# Editing a minibinder against the putative acetyltransferase SH0499

The target is SH0499, a putative acetyltransferase from Staphylococcus haemolyticus.

Target sequence: MTEKEKMLAHQWYDANFDKDLETERVRAKDLCFDFNQTRPSDDSRRQAILTELFGYTLENVAINSPFDTDYGWNVKLGKNVFVNSNCYFMDGGGITIGNDVFIGPSCGFYTAHHPLTPKERNAGLELAQPITIGNNIWFGGNVVVTPGVTIGDGSVIAAGSVVTKDVPPNSLVAGVPAKVIREINENDAPKN

Its site spans several strands, the adjoining loops and the C-terminal tail, mixing aromatic and aliphatic side chains with asparagines and charged residues.

Starting binder, helical and 63 residues long: SKAEEVYEYLVDYVEENGIKDVDDMVVAFMAVYNQFKDEMSEEERLEFFYLGNELEQYYMFNS

Co-folded model of the target and the binder:
């Protein structure tokens, strides 16, 4: 298996010294550089760069600069998504985001981690696990999501949280590590 | 715009119900968004999120 095939199969892979993966990261970083140097008023240029970066046409997605990602092609975005400034998508393990999602500034989605043992870590090994974000979700600023986490529909992730475990649907979570504070239900909406 | 109308509805609701905590306000924001998103154009949905960002900042720093 190639190192890219290992990464996509969620096996230990050489992220740091494999030339093919390095070339793909350089491609993504160059596109991010171009995006981040393009004026916000030049929407057509910004959208064209994002289309090339992600490999598909975005459906009502706004991304504020600066934005950073490792590959771009392993990010799937739904419809009506807002990504505020200074967000990082470490997408080696795959990042999927549904519809109607707001992401506050300075959020990081980290799909990969290194071995705990120094010898294996110095060899450049990584393990990547997917992050799956549902629909109708709000992330406050400065949120960290760690490898392999699934966040259920309708949840709110309070600013400053470090999400290390799956978040159930319709949950307000907060803290380091993030914990469920309460359920979100019909009593949280205006009553007609 | 429709986004501004929906936003005013949310602000009135939050004030009338004495919601002071930023996290509870954001929960209410998303509930209102989900209630009215199909009545907003695509551009208005993103405008509504921008207004939500401004409201969240207000609640975080208004002590």
């Amino acid at each position: 298996m190639t190192e890219k095939e290992k990464m996509l199969a969620h096996q230990w892979y050489d992220a740091n010294f494999d030339k093919d993966l390095e070339t793909e990261r350089v491609r993504a970083k160059d596109l991010c550089f171009d995006f981040n140097q393009t004026r916000p008023s030049d929407d057509s240029r910004r959208q064209a760069i994002l289309t090339e970066l992600f490999g598909y046409t975005l459906e009502n997605v706004a991304i504020n600069s600066p934005f950073d990602t490792d590959y771009g092609w392993n990010v799937k975005l739904g419809k009506n998504v807002f990504v505020n400034s200074n967000c990082y998508f470490m997408d080696g393990g795959g990042i999927t985001i549904g519809n109607d999602v707001f992401i506050g500034p300075s959020c990081g989605f980290y799909t990969a981690h290194h071995p705990l043992t120094p010898k294996e870590r110095n060899a450049g090994l990584e393990l990547a696990q997917p992050i799956t974000i549902g629909n109708n979700i709000w992330f406050g600023g400065n949120v960290v999501v760690t490898p392999g986490v699934t966040i259920g529909d309708g949840s709110v992730i309070a600013a400053g949280s470090v999400v290390t475990k799956d978040v159930p649907p319709n949950s307000l979570v907060a803290g380091v590590p993030a914990k469920v504070i309460r359920e979100i239900n019909e009593n949280d909406a205006p009553k007609n | 715009s429709k986004a501004e109308e929906v936003y005013e509805y949310l602000v009135d609701y939050v004030e009338e119900n004495g919601i002071k905590d930023v996290d509870d306000m954001v929960v209410a924001f998303m509930a209102v968004y989900n209630q009215f998103k199909d009545e907003m154009s695509e551009e208005e949905r993103l405008e509504f999120f921008y207004l939500g960002n401004e409201l969240e900042q207000y609640y975080m720093f208004n002590s």

Each candidate edits the parent, meaning the best binder so far. All structures and binding effects here are computed, and would need experiments to confirm them.

## Candidate 1

Does the p.Val22Ala + p.Asp24Glu variant hold onto the target as well as the parent?

Prediction: No, far less well. In the parent's second helix, Val22 makes no steady contact, while Asp24 forms a salt bridge with target Arg182. The variant has no reliable pose, and neither edit can be blamed separately.

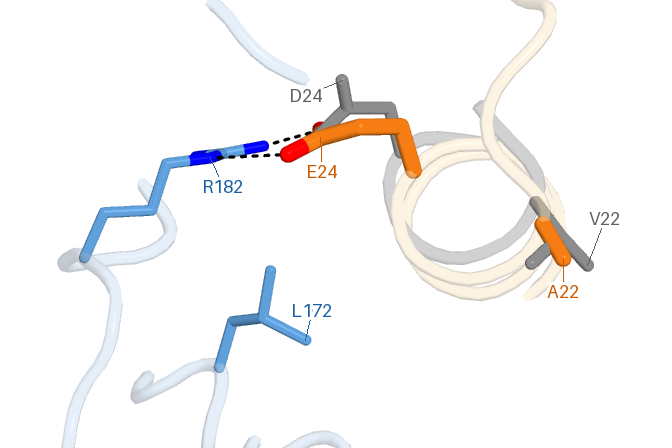
Edits p.Val22Ala + p.Asp24Glu near target Leu172 and Arg182, with old side chains gray, new ones orange and target residues blue. Only one of the repeated predictions is pictured each time, with dashes for its possible hydrogen bonds; the text goes by what most predictions agree on, which may be fewer bonds.

## Candidate 2

p.Val27Glu: keep or toss, binding-wise?

Prediction: Toss; binding worsens sharply. Binder Val27, in helix 2, rests against target Val156, Ile184 and Asp188. The variant cannot be placed confidently, plausibly because glutamate brings negative charge to a greasy patch beside another acid.

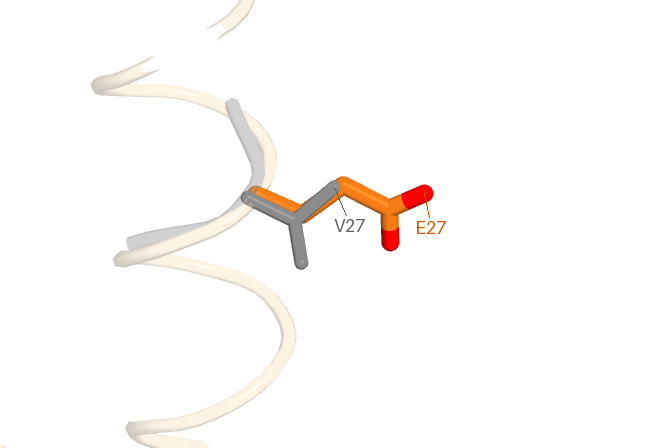
Edit p.Val27Glu, with the parent overlaid on the new pose and no target residue near enough to draw.

## Candidate 3

What does p.Met30Trp + p.Leu46Asn do to the strength of the complex?

Prediction: Weakens it greatly. In the parent, Met30 lies against target Asn136 and Trp138, and Leu46 against target Asn60 and Ala62. No dependable pose remains; either added bulk or added polarity could be responsible.

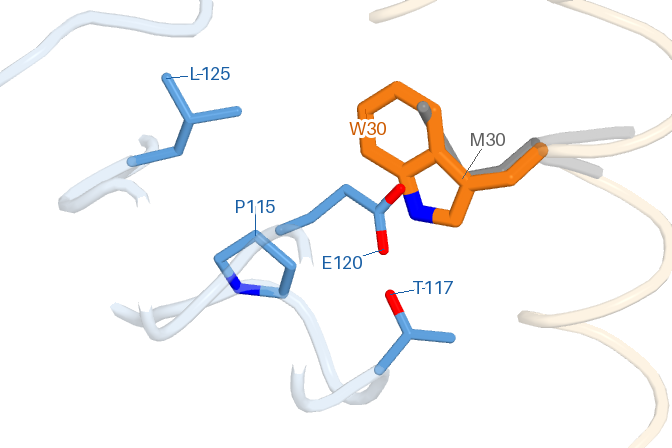
Edit p.Met30Trp, parent overlaid on the new pose, with target Pro115, Thr117, Glu120 and Leu125.

## Candidate 4

What happens to binding with p.Glu42Thr?

Prediction: It is roughly unchanged, so the parent stays. In binder helix 3, threonine still touches target Asn60 but loses glutamate's backbone hydrogen bond there and its salt bridge with target Lys79. These bonds may be dispensable, or offset by new ones to target Trp138 and Asn192.

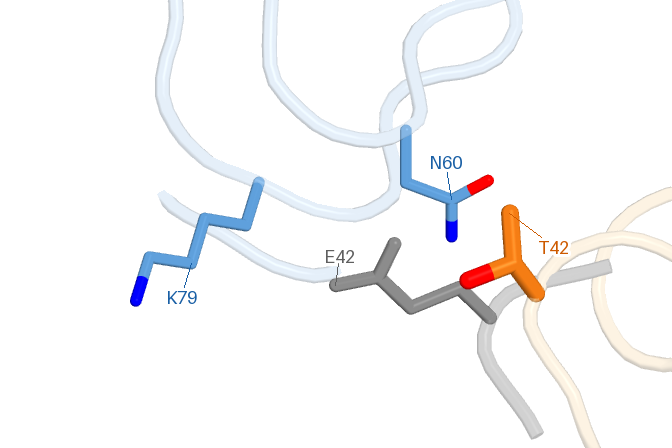
Edit p.Glu42Thr near target Asn60 and Lys79.

## Candidate 5

Would the p.Leu46Asn variant bind better or worse than the parent?

Prediction: Far worse, with no trustworthy pose. Binder Leu46 covers target Asn60 and Ala62, a job that apparently suits a nonpolar side chain. This edit alone could account for candidate 3.

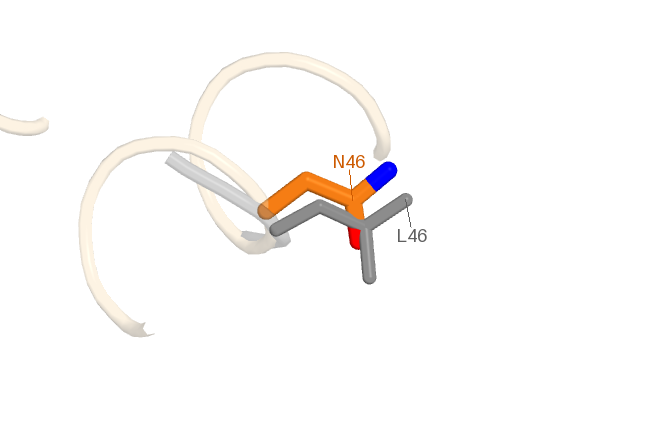
Edit p.Leu46Asn, parent overlaid on the new pose, with no target residue within drawing range.

## Candidate 6

Does the p.Tyr9Ser + p.Gly52Arg variant hold on as well as the parent?

Prediction: No, much less well. The parent's Tyr9, in helix 1, leans on target Pro190, and its Gly52 only grazes target Trp138. Ring loss or crowding by arginine might matter, but the new pose is too uncertain to tell.

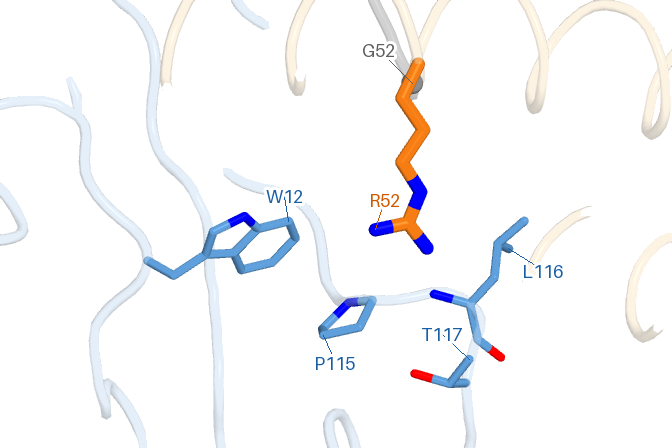
Edit p.Gly52Arg, parent overlaid on the new pose, with target Trp12, Pro115, Leu116 and Thr117.

## Candidate 7

p.Asp24Glu + p.Arg45Tyr: keep or toss?

Prediction: Toss; binding is far poorer. Binder Asp24 pairs with target Arg182, while binder Arg45 hydrogen-bonds to target Asn80 near the like-charged Lys79. Without a credible new pose, contacts cannot explain the loss.

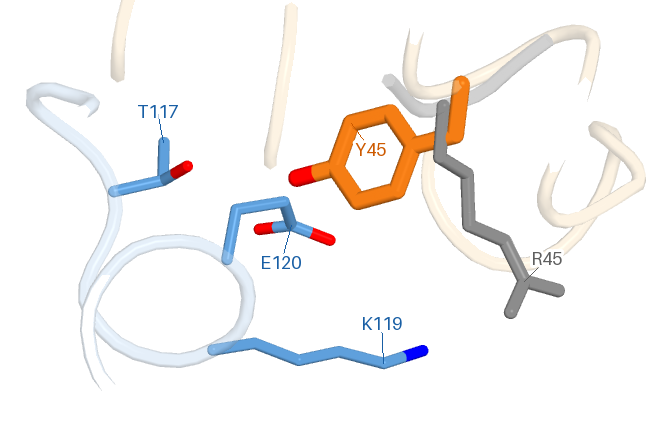
Edit p.Arg45Tyr, parent overlaid on the new pose, with target Thr117, Lys119 and Glu120.

## Candidate 8

What does p.Asn53His + p.Glu54Asp do to the strength of the complex?

Prediction: Strengthens it, and this becomes the parent. In binder helix 3, Asn53 hydrogen-bonds to target Asn84 and touches Phe102; histidine instead meets target Pro105, a reasonable partner for a flat ring. Binder residue 54 has no steady contact either way, making histidine the likelier, though unproven, cause.

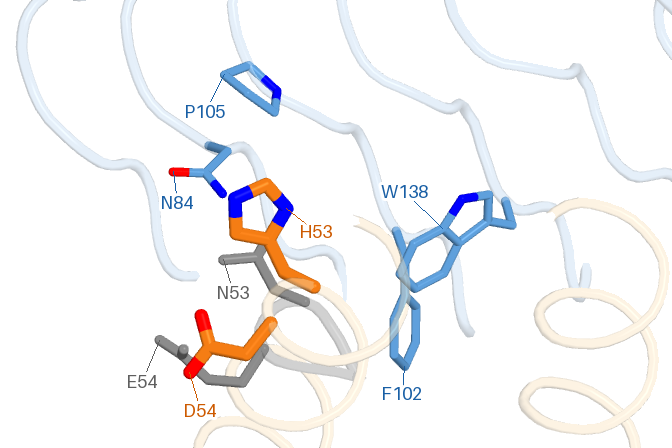
Edits p.Asn53His + p.Glu54Asp near target Asn84, Phe102, Pro105 and Trp138.

## Candidate 9

What happens to binding with p.Gln35Met + p.Glu56Met?

Prediction: It gets much weaker, and the pose becomes uncertain. Binder Gln35 hydrogen-bonds to the backbone of target Asn192, and binder Glu56 sits against target Trp138. Methionine may lack the polarity that one or both positions need.

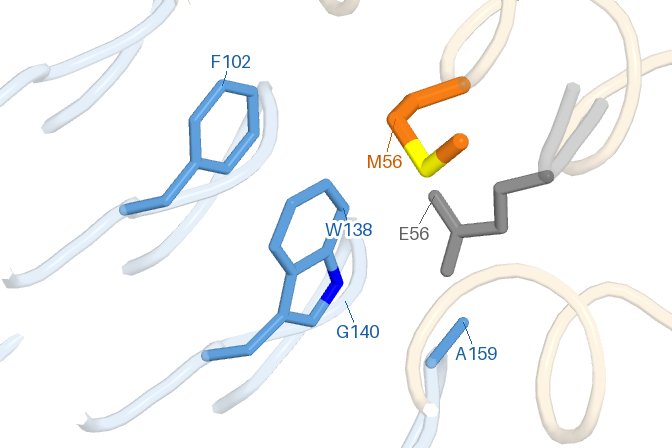
Edit p.Glu56Met with target Phe102, Trp138, Gly140 and Ala159.

## Candidate 10

Would the p.Phe29Leu + p.Ala31Arg variant bind better or worse than the parent?

Prediction: Far worse, with no reliable placement. In helix 2, binder Phe29 contacts target Phe102 and Trp138, and binder Ala31 meets target Ala189. One edit removes a ring and the other adds bulk and charge, so the cause is ambiguous.

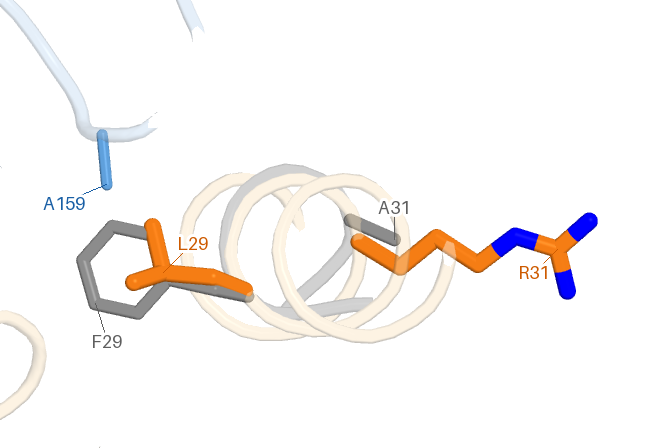
Edits p.Phe29Leu + p.Ala31Arg, parent overlaid on the new pose, with target Ala159.

## Candidate 11

Does the p.Asp24Glu + p.Glu42Asp variant hold on as well as the parent?

Prediction: Yes, and even better; both edits carry forward. Binder Glu24 keeps the salt bridge to target Arg182, despite nearing the acidic Asp188. Binder Asp42 adds a backbone hydrogen bond to the existing contact with target Asn60. Neither earns sole credit, but tolerance of Glu24 here casts suspicion on its companion edits in candidates 1 and 7.

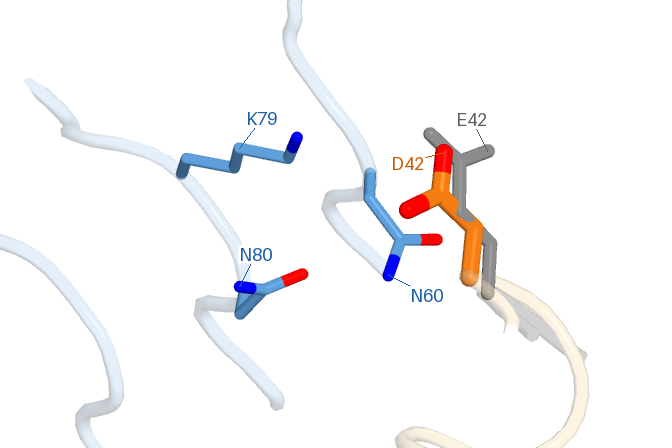
Edit p.Glu42Asp near target Asn60, Lys79 and Asn80.

## Candidate 12

p.Arg45Lys + p.Tyr50Lys: keep or toss?

Prediction: Either; binding is about the same, and the parent stays. Binder residue 45 shifts from target Phe82 to Asn80, escaping the like charge of Lys79. Binder residue 50 trades a hydrogen bond with target Asn64 for contact with Phe82. These exchanges may cancel.

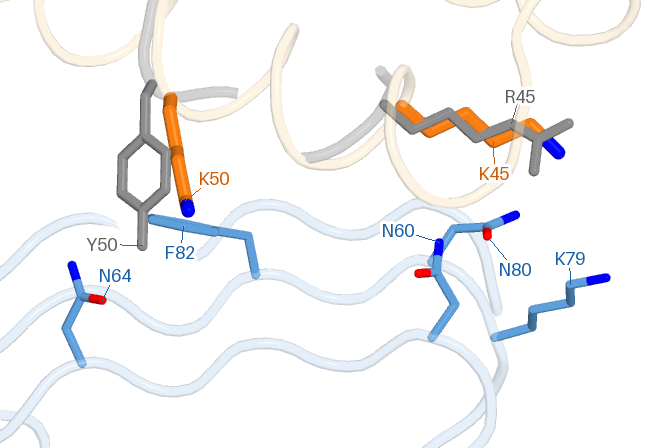
Edits p.Arg45Lys + p.Tyr50Lys near target Asn64, Lys79, Asn80 and Phe82.

## Candidate 13

What does p.Met30Trp + p.Phe49Met do to the strength of the complex?

Prediction: Probably weakens it. Binder Trp30 reaches further, to target Asp100, Ile137 and Val156, and hydrogen-bonds to the Asn136 backbone. Binder Met49 still touches target Phe82 and Phe102, but without an aromatic ring. Broader contact need not mean a better fit.

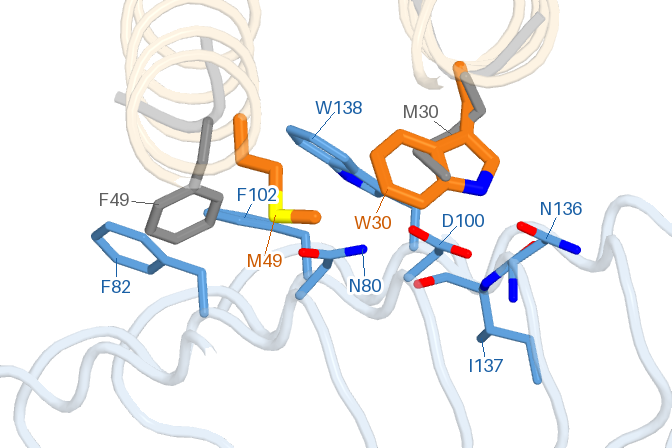
Edits p.Met30Trp + p.Phe49Met near target Phe82, Asp100, Phe102, Asn136 and Trp138.

## Candidate 14

What happens to binding with p.Phe29Ser + p.Phe49Trp?

Prediction: It gets far weaker. Binder Ser29 keeps target Trp138 but loses Phe102, while binder Trp49 exchanges target Phe82 and Asn84 for Trp138. A small polar residue and an enlarged ring may together fit this aromatic patch poorly.

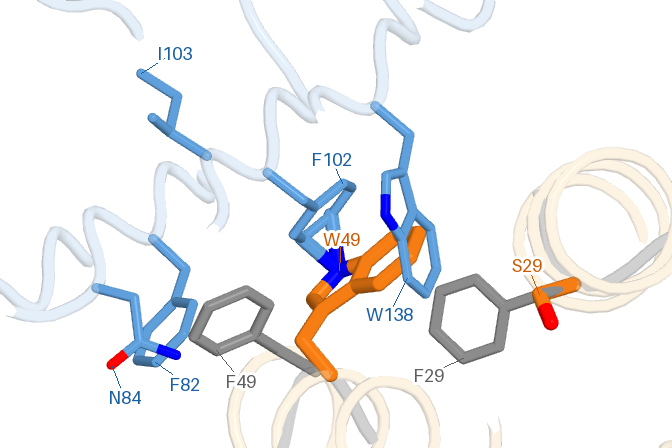
Edits p.Phe29Ser + p.Phe49Trp near target Phe82, Asn84, Phe102 and Trp138.

## Candidate 15

Would the p.Lys37Arg + p.His53Tyr variant bind better or worse than the parent?

Prediction: Much worse. Binder Arg37 preserves the salt bridge to target Asp100 and adds a hydrogen bond to target Asn136, while binder Tyr53 stays on target Pro105. These contacts do not explain the drop.

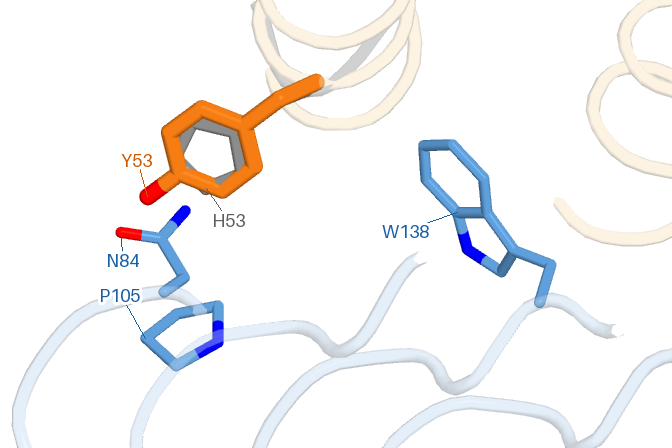
Edit p.His53Tyr near target Asn84, Pro105 and Trp138.

## Candidate 16

Does the p.Phe29Leu variant hold on as well as the parent?

Prediction: Yes, better still, making it the new parent. Binder Leu29 retains target Trp138 and gives up Phe102. Contacts alone do not explain the gain, though a smaller hydrophobic side chain may settle more easily here. This points to p.Ala31Arg as the likely problem in candidate 10.

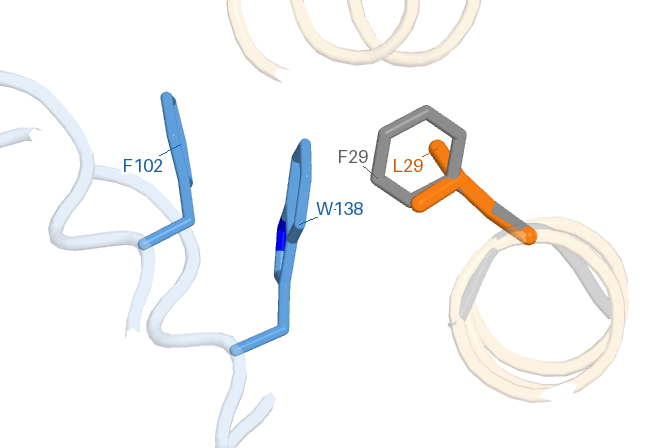
Edit p.Phe29Leu near target Phe102 and Trp138.

## Candidate 17

p.Tyr13Arg + p.Glu56Gln: keep or toss?

Prediction: Toss; binding worsens greatly. In helix 1, binder Arg13 keeps target Pro190, reaches Lys191 and hydrogen-bonds to the Ala189 backbone. Binder Gln56 retains glutamate's hydrogen bond to target Trp138. The contacts give no clear reason, although both edits make the binder more positive.

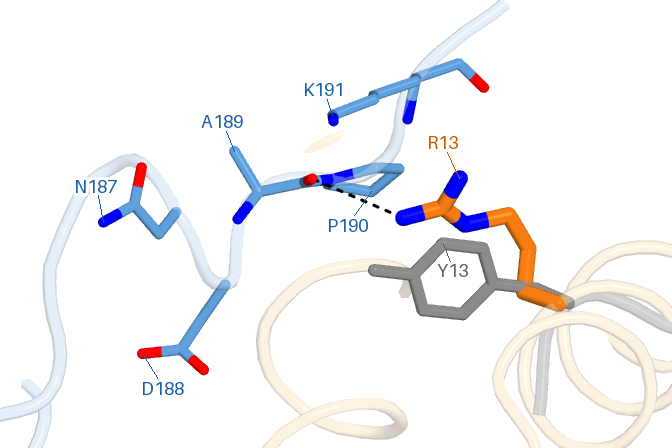
Edit p.Tyr13Arg near target Asp188, Ala189, Pro190 and Lys191.

## Candidate 18

What does p.His53Val do to the strength of the complex?

Prediction: Weakens it. In this parent, His53 spans target Phe102, Pro105 and Trp138, whereas valine touches only Phe102. It is presumably too short to bridge the patch.

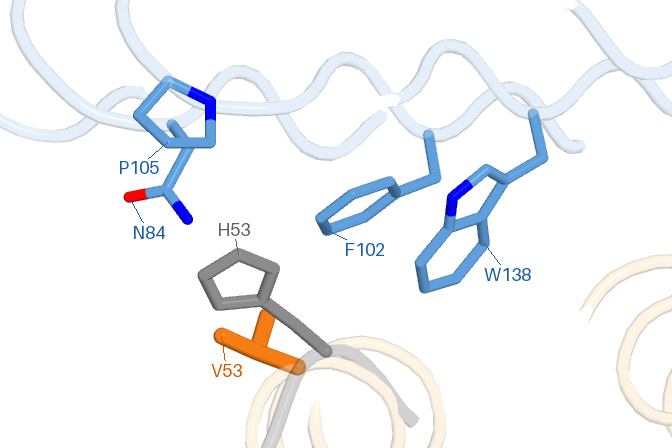
Edit p.His53Val near target Asn84, Phe102, Pro105 and Trp138.

## What the target wants from a binder

The best design is candidate 16, predicted to bind far better than the start. It carries p.Asp24Glu + p.Phe29Leu + p.Glu42Asp + p.Asn53His + p.Glu54Asp.

Final sequence: SKAEEVYEYLVDYVEENGIKDVDEMVVALMAVYNQFKDEMSDEERLEFFYLGHDLEQYYMFNS

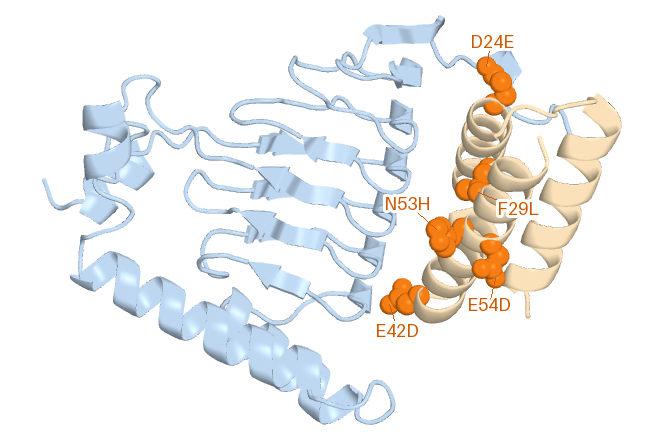
The final complex, target pale blue and binder pale orange, with side chains that differ from the start as orange spheres.

The predictions favor a hydrophobic face on binder helices 2 and 3, with Val26, Val27, Leu29, Met30, Leu46 and Phe49 covering target Ala62, Phe82, Phe102, Trp138 and Val156. They prefer leucine to phenylalanine at binder position 29, and histidine to valine at 53.

Around that core, the favored model pairs binder Glu24 with target Arg182, binder Lys37 with target Asp100, and binder Asp42 with target Asn60. Binder Tyr9 and Tyr13 rest on target Pro190.

The predictions argue against an acid at binder position 27, a polar amide at 46 and, less directly, a bulky charged residue at 31. Edits that fare badly only in pairs warrant caution, but their separate effects remain unknown.